# Designing a minibinder for a Toprim domain protein

The target is the Toprim domain-containing protein of Maribacter sp. ACAM166.

Target sequence: MVVTEGMFDFLSVTNFCHDNKSFLILNSLSFIKSAMRYIEFFKDVELYLDNDKAGKEATKWLLQNHEYCIDRSYFYKEYKDINEMYIARKREKGM

Starting binder: GPLIKVKDYHRFRASQRPDVAFRAQAEVAREWRISEDDIMVVVLPEKNPDGTYTVHIIVQSPPQ

Co-folded model of the target and the binder:
Amino acid sequence: MVVTEGMFDFLSVTNFCHDNKSFLILNSLSFIKSAMRYIEFFKDVELYLDNDKAGKEATKWLLQNHEYCIDRSYFYKEYKDINEMYIARKREKGM
Amino acid sequence: GPLIKVKDYHRFRASQRPDVAFRAQAEVAREWRISEDDIMVVVLPEKNPDGTYTVHIIVQSPPQ
């Protein structure tokens, strides 16, 4: 399963993920506890949450509450989110 | 106030999974008159035999 914070993060991730994975788009971090009902059944949960304080706290909570979560935020450590990185890299290639 | 969790099971016809999730979220937000921030979306990987994709929609507030 792949978890993103926003719809545009989901769209960015689909450019490098295979179609054989379930996606969970939170849209709000208030959904974190509700998301566990879906997440708890997966033994491969990749997290693509924002690099701000709230996103990092949500990532920490998920890692503490489901041992099969994998934090992917290091991939876009210089950006707020994966969508910001994807846009930046496309602009570099388009120049 | 109290949050009501609703789990819906929708089938959406689209050529690609990203379009399914975006359209499903927009359609529920419009139909239920709620913010997209109040909608969590789960997209399953497999295309159904009828050409649709399966999307679970979870809402925090009841329709107004």
């Amino acid at each position: 399963m792949v978890v993103t914070e926003g719809m545009f993060d989901f769209l960015s991730v689909t450019n490098f993920c295979h179609d054989n994975k379930s996606f969970l788009i939170l849209n709000s971090l208030s959904f974190i506890k509700s998301a566990m009902r879906y997440i708890e059944f997966f033994k491969d949960v990749e997290l693509y949450l924002d690099n701000d304080k709230a996103g990092k706290e949500a990532t920490k909570w998920l890692l503490q509450n489901h041992e099969y979560c994998i934090d992917r935020s290091y991939f876009y450590k210089e950006y707020k989110d994966i969508n910001e990185m994807y846009i930046a890299r496309k602009r570099e290639k388009g120049m | 106030g109290p949050l009501i969790k609703v789990k819906d099971y929708h089938r959406f016809r689209a050529s690609q999974r990203p379009d399914v999730a975006f359209r499903a979220q927009a359609e529920v937000a419009r139909e239920w008159r709620i913010s997209e921030d109040d909608i969590m979306v789960v997209v399953l990987p497999e295309k159904n035999p009828d050409g649709t994709y399966t999307v679970h929609i979870i809402v925090q507030s009841p329709p107004q």

All structures and changes in binding described here are computed predictions, not measurements.

## The helix, the third strand and a loop

What does p.Gln25Tyr, in the binder's helix, do to the starting design, our first reference?

Result: The variant ranks worse. Like glutamine, tyrosine lies against target Met7 and hydrogen-bonds to target Asn27. It adds packing against Asn27, so the contacts do not explain the decline.

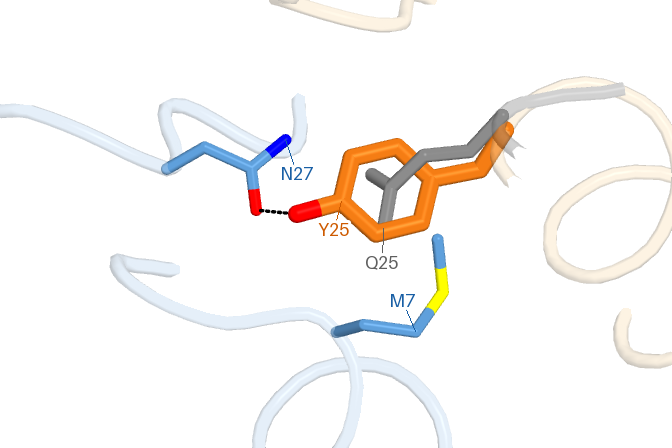
p.Gln25Tyr, with the old side chain in gray, the new one in orange, and target Met7 and Asn27 in blue. Dashes in these pictures mark polar contacts in a single prediction; the text counts only contacts that most of the models share.

How does a negative charge fare on the third strand, with p.Ile58Asp?

Result: It ranks better and becomes the reference. Isoleucine rested against target Phe31 and Tyr38. Aspartate gives up Phe31, but adds a hydrogen bond to Tyr38 and a salt bridge with target Arg37. These polar partners plausibly repay the cost of bringing a carboxylate to the interface.

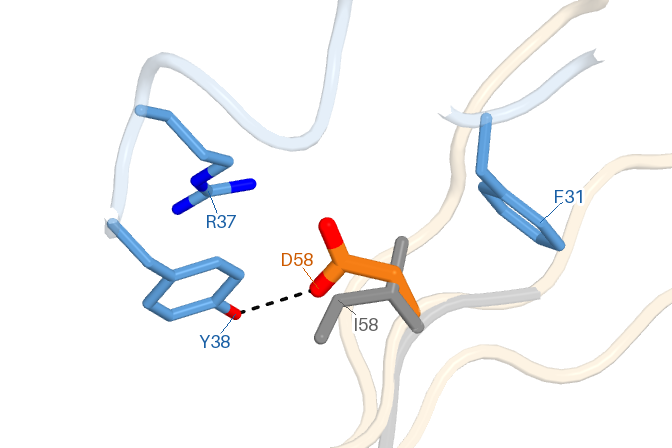
p.Ile58Asp beside target Phe31, Arg37 and Tyr38.

With binder Asp58 in place, what comes of p.Gln25Tyr?

Result: Binding is far less likely, by the model. Tyrosine keeps the contacts with target Met7 and Asn27, but binder Val41 loses its packing against target Ile25, and binder Lys7 comes close to target Arg37. Looser packing and repulsion between positive charges may both contribute.

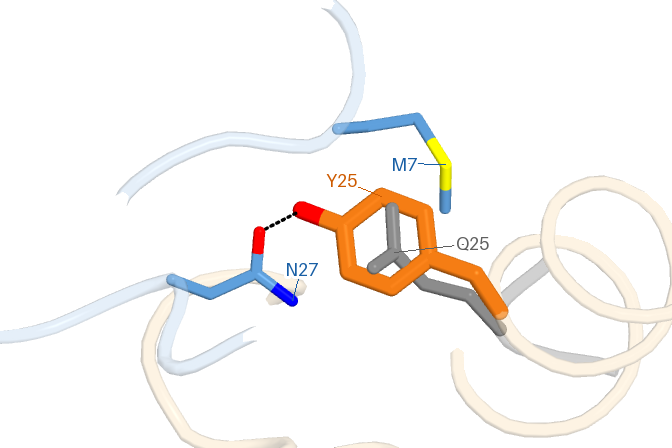
p.Gln25Tyr with target Met7 and Asn27.

What about a flexible, nonpolar side chain there, p.Gln25Met?

Result: This ranks worse. Methionine still touches target Met7, but lacks the amide that hydrogen-bonded to target Asn27, a likely cost in this background.

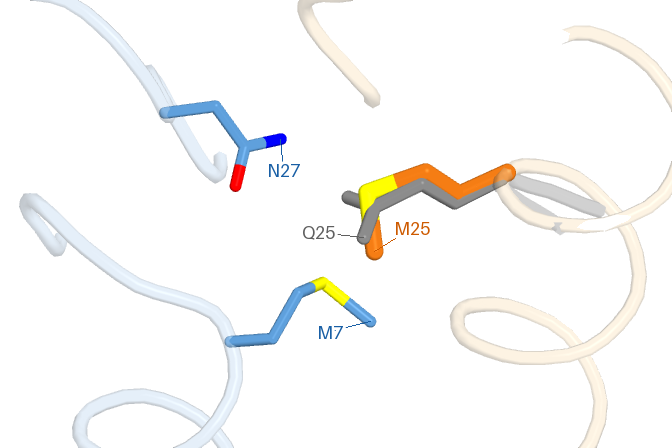
p.Gln25Met with target Met7 and Asn27.

What follows from p.Pro49Glu, in the loop between the second and third strands?

Result: The model makes binding less likely. Neither residue has a lasting contact with the target. Proline restricts the backbone, so it may help by shaping the binder's loop.

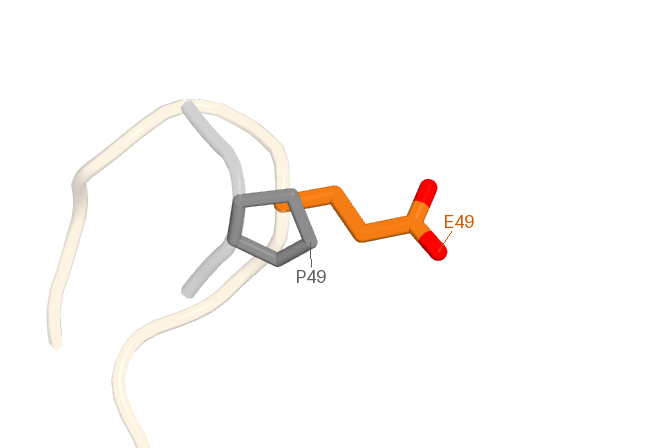
p.Pro49Glu, with no target residue near enough to draw.

Back in the helix, how does p.Arg17Ile compare?

Result: It ranks better and joins Asp58 in the reference. Arginine hydrogen-bonded to the backbone of target Lys21 and leaned on target Phe23, whereas isoleucine has no steady partner.

The benefit may be indirect, since binder Met40, Val43 and Pro62 gain contacts with target Ser34, Phe23 and Phe31, respectively. Other contacts disappear, including binder Asp58's salt bridge, which therefore seems dispensable.

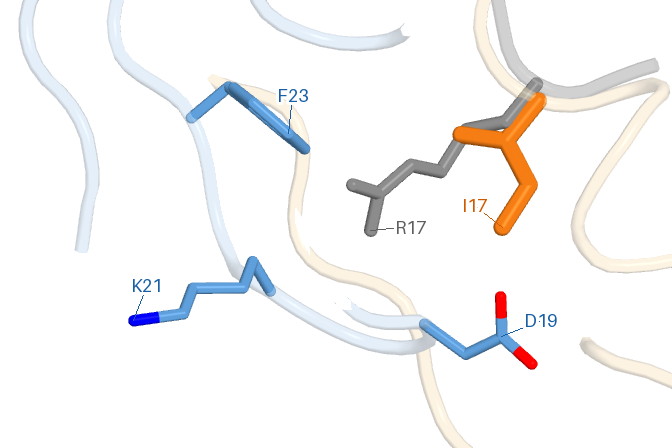
p.Arg17Ile near target Asp19, Lys21 and Phe23.

Now that the binder carries Ile17, where does p.Gln25Tyr land?

Result: It ranks worse than the reference. Both side chains touch target Met7 and hydrogen-bond to target Asn27, leaving no visible cause.

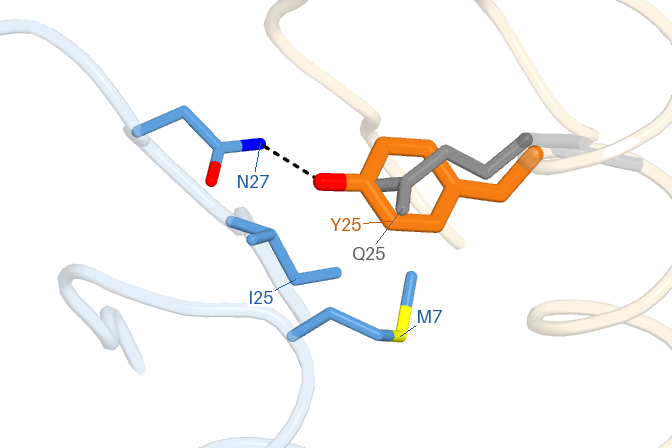
p.Gln25Tyr among target Met7, Ile25 and Asn27.

## The second strand and its neighbours

Suppose aromatic rings enter the helix and second strand together, as p.Gln25Tyr/p.Met40Phe/p.Val42Phe. What happens?

Result: The variant ranks far worse. Binder position 25 loses its hydrogen bond to target Asn27. Binder Met40 sat among target Leu24, Leu26, Phe31, Ser34, Ala35 and Tyr38, and phenylalanine keeps all but Ser34. Binder Phe42 retains target Leu24 and Tyr38 and also reaches the target's Met1 and Phe42. Rigid rings may fit this hydrophobic surface poorly, though no single substitution can be blamed.

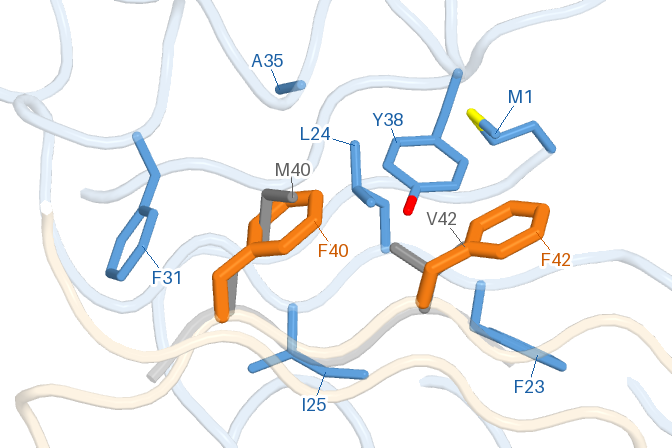
p.Met40Phe/p.Val42Phe facing target residues including Met1, Leu24, Phe31 and Tyr38.

What if bulk is redistributed along the second and third strands, with p.Val42Ala/p.Val43Ile/p.Tyr53Phe?

Result: By the model, this design is less likely to bind. Binder Ile43 gains target Phe10 and Ile25, and binder Phe53 gains target Asp19, but the short Ala42 no longer reaches target Leu24. That loss may outweigh the additions, although their effects cannot be separated.

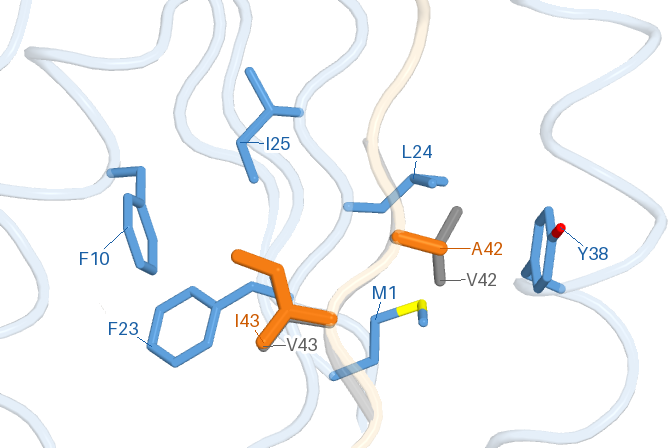
p.Val42Ala/p.Val43Ile opposite target Phe10, Phe23, Leu24, Ile25 and Tyr38.

How does p.Gln25Tyr/p.Asp58Ile/p.Val59Leu perform, spanning the helix and third strand?

Result: It ranks better, and all three substitutions pass into the reference. Binder Tyr25 touches target Met7 without the hydrogen bond to target Asn27. The restored Ile58 touches target Tyr38, also without a hydrogen bond, and binder position 59 has no stable target contact before or after.

These contacts do not account for the gain. Since p.Gln25Tyr ranks worse alone on the same background, its companions apparently offset or alter its effect.

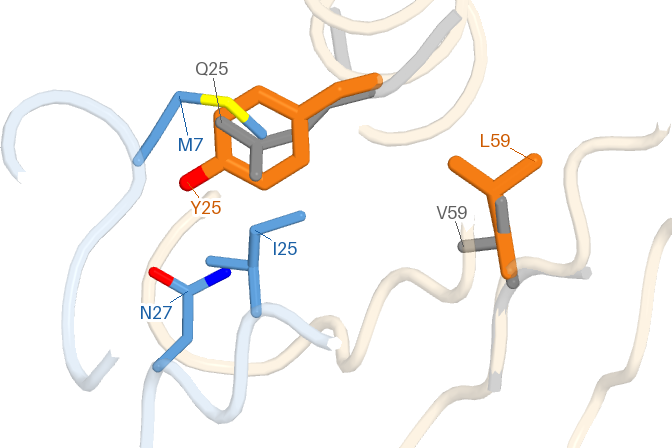
p.Gln25Tyr/p.Val59Leu, shown with target Met7, Ile25 and Asn27.

What is the effect of p.Phe12Leu/p.Ser15Lys/p.Ile17Arg, in the first strand and early helix?

Result: Predicted binding becomes far less likely. Of the original residues, Ile17 grazed target Asp19 and the others had no steady contact. The variant cannot be placed reliably on the target, so its contacts are unknown. Added positive charge or a disturbed binder fold could be responsible.

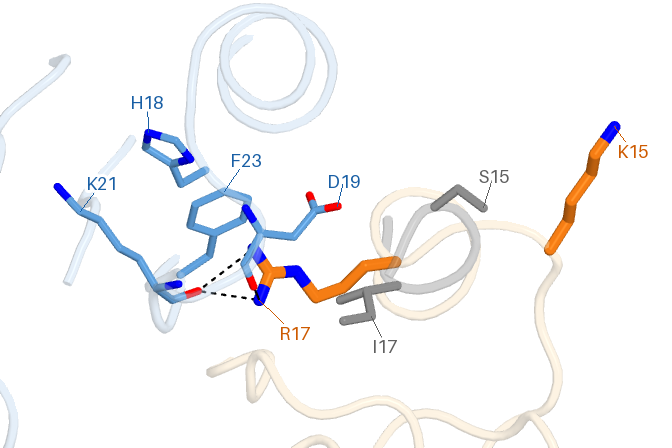
p.Ser15Lys/p.Ile17Arg with target His18, Asp19, Lys21 and Phe23.

Where does p.Val41Trp/p.Tyr53Phe/p.Ser61Gln rank, altering two strands and the tail?

Result: It ranks far worse. Binder Trp41 keeps valine's contacts with target Met7 and Ile25 and adds target Phe10, but binder Phe22 loses target Leu11. Binder Phe53 keeps target Asn20 while losing Asp19, and position 61 still only brushes target Phe31. The large indole may be crowding the binder's helix.

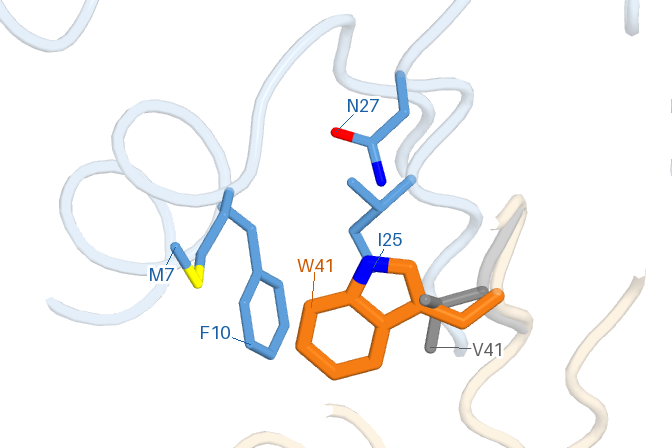
p.Val41Trp amid target Met7, Phe10, Ile25 and Asn27.

What happens when a hydroxyl moves between the helix's rings and another appears on the third strand, in p.Phe22Tyr/p.Tyr25Phe/p.Ile58Thr?

Result: The ranking is about the same, and the reference stays. Binder Tyr22 preserves packing with target Met7 and Leu11, binder Phe25 adds target Asn27, and binder Thr58 scarcely reaches target Tyr38. Each change may be tolerated, or their effects may cancel.

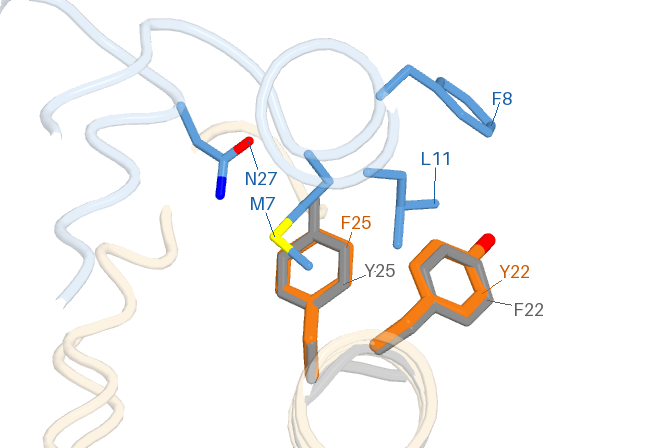
p.Phe22Tyr/p.Tyr25Phe alongside target Met7, Phe8, Leu11 and Asn27.

And what does p.Val41Trp do by itself?

Result: Alone, it ranks worse. The backbone hydrogen bond to target Ile25 survives and the ring again reaches target Phe10, while binder Tyr53 loses target Asp19. Compact valine, which favors strands, probably fits better despite touching less.

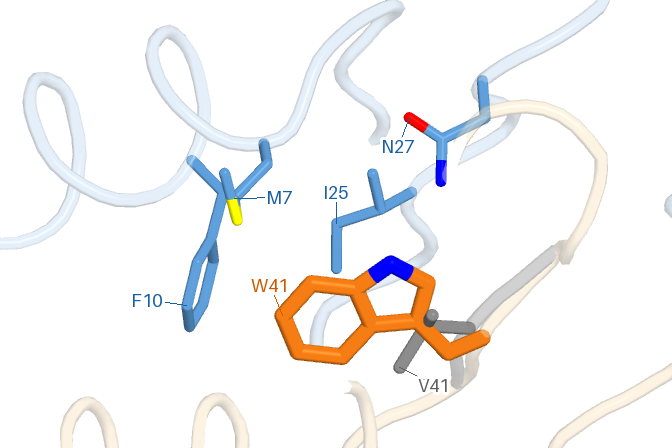
p.Val41Trp with target Met7, Phe10, Ile25 and Asn27.

## The loop leading into the second strand

How does the design respond to p.Glu36Lys/p.Asp37Gln/p.Val43Gln, in this loop and the strand beyond?

Result: The model finds it far less likely to bind and gives no dependable arrangement of the complex. The binder's two acids only skimmed the target around Asn27, whereas Val43 met target Phe23 through both packing and a backbone hydrogen bond. Polar glutamine may suit that spot poorly, but the loop's altered charge could also matter.

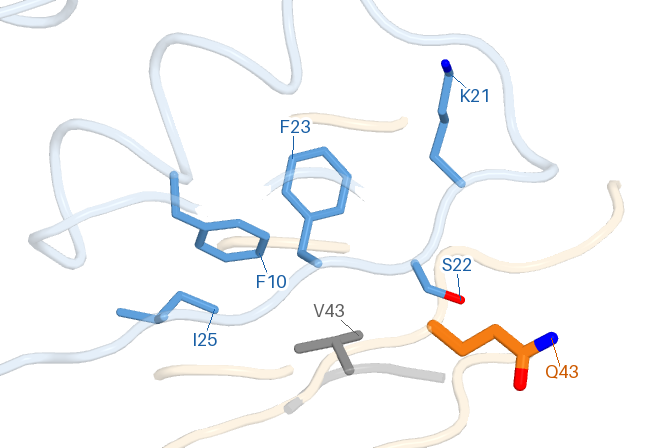
p.Val43Gln with target Phe10, Lys21, Ser22, Phe23 and Ile25.

What does lengthening a loop acid do, as in p.Asp38Glu?

Result: The variant ranks about level and is not carried forward. Either acid only grazes target Phe31, consistent with a peripheral position that has room for both.

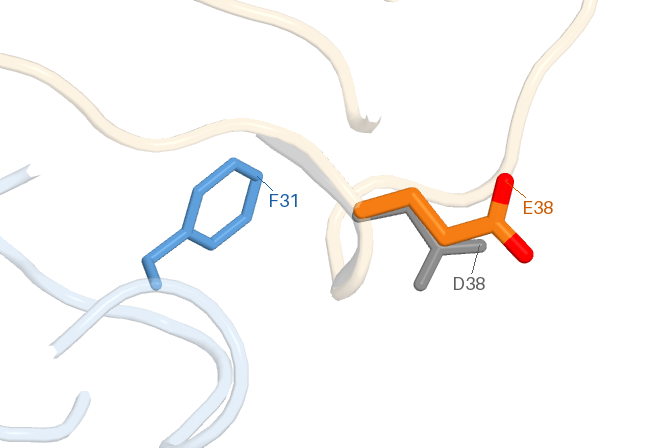
p.Asp38Glu near target Phe31.

One position along, what about p.Ile39Glu?

Result: This one ranks worse. The residue's backbone still hydrogen-bonds to target Asn27, and binder Gln60 gains a hydrogen bond to target Ser34. The contacts offer no explanation, though isoleucine may support the binder's own fold.

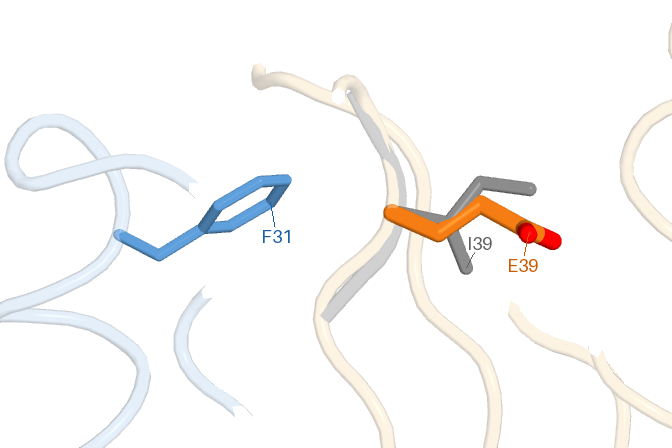
p.Ile39Glu with target Phe31.

## The whole interface

The best design is p.Arg17Ile/p.Gln25Tyr/p.Val59Leu, with position 58 back at its original isoleucine. It ranks far better than the start, and its interface is predicted with confidence.

Final binder: GPLIKVKDYHRFRASQIPDVAFRAYAEVAREWRISEDDIMVVVLPEKNPDGTYTVHIILQSPPQ

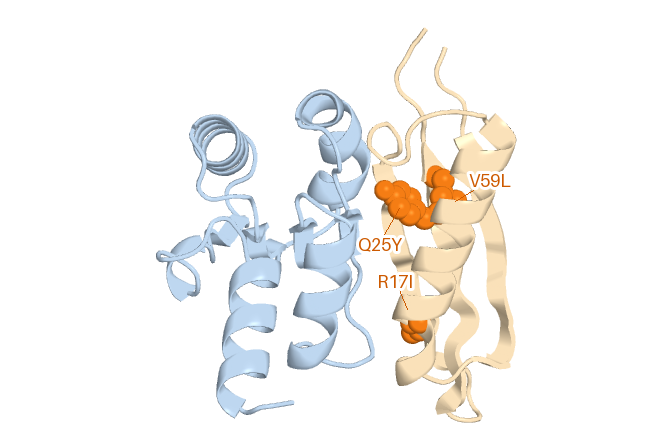
The final complex, with the target in pale blue, the binder in pale orange, and side chains that differ from the start as orange spheres.

The predictions favor a binder whose second strand pairs with the target's backbone, binder Val41 with target Ile25 and binder Val43 with target Phe23. Between them, binder Val42 joins the flexible Met40 in covering the hydrophobic surface around target Leu24 and Tyr38. The backbone of binder Ile39 holds target Asn27, while binder Pro45 and Tyr53 meet the target loop around Asn20.

On the binder's helix, small nonpolar Pro18 and Ala21 cover target Phe10, and aromatic residues at 22 and 25 cover target Met7. Context matters here: isoleucine is favored over arginine at binder position 17, but Tyr25 comes out ahead only when introduced with Ile58 and Leu59. Binder position 58 can meet target Tyr38 with either aspartate or isoleucine.

The predictions argue against tryptophan at binder position 41 and glutamate at 39 or 49. Less directly, combined substitutions caution against rings at 40 and 42, alanine at 42, glutamine at 43, and added positive charge early in the helix or in the loop after it. Along the paired strand, they favor moderately sized hydrophobic side chains over larger ones that touch more of the target.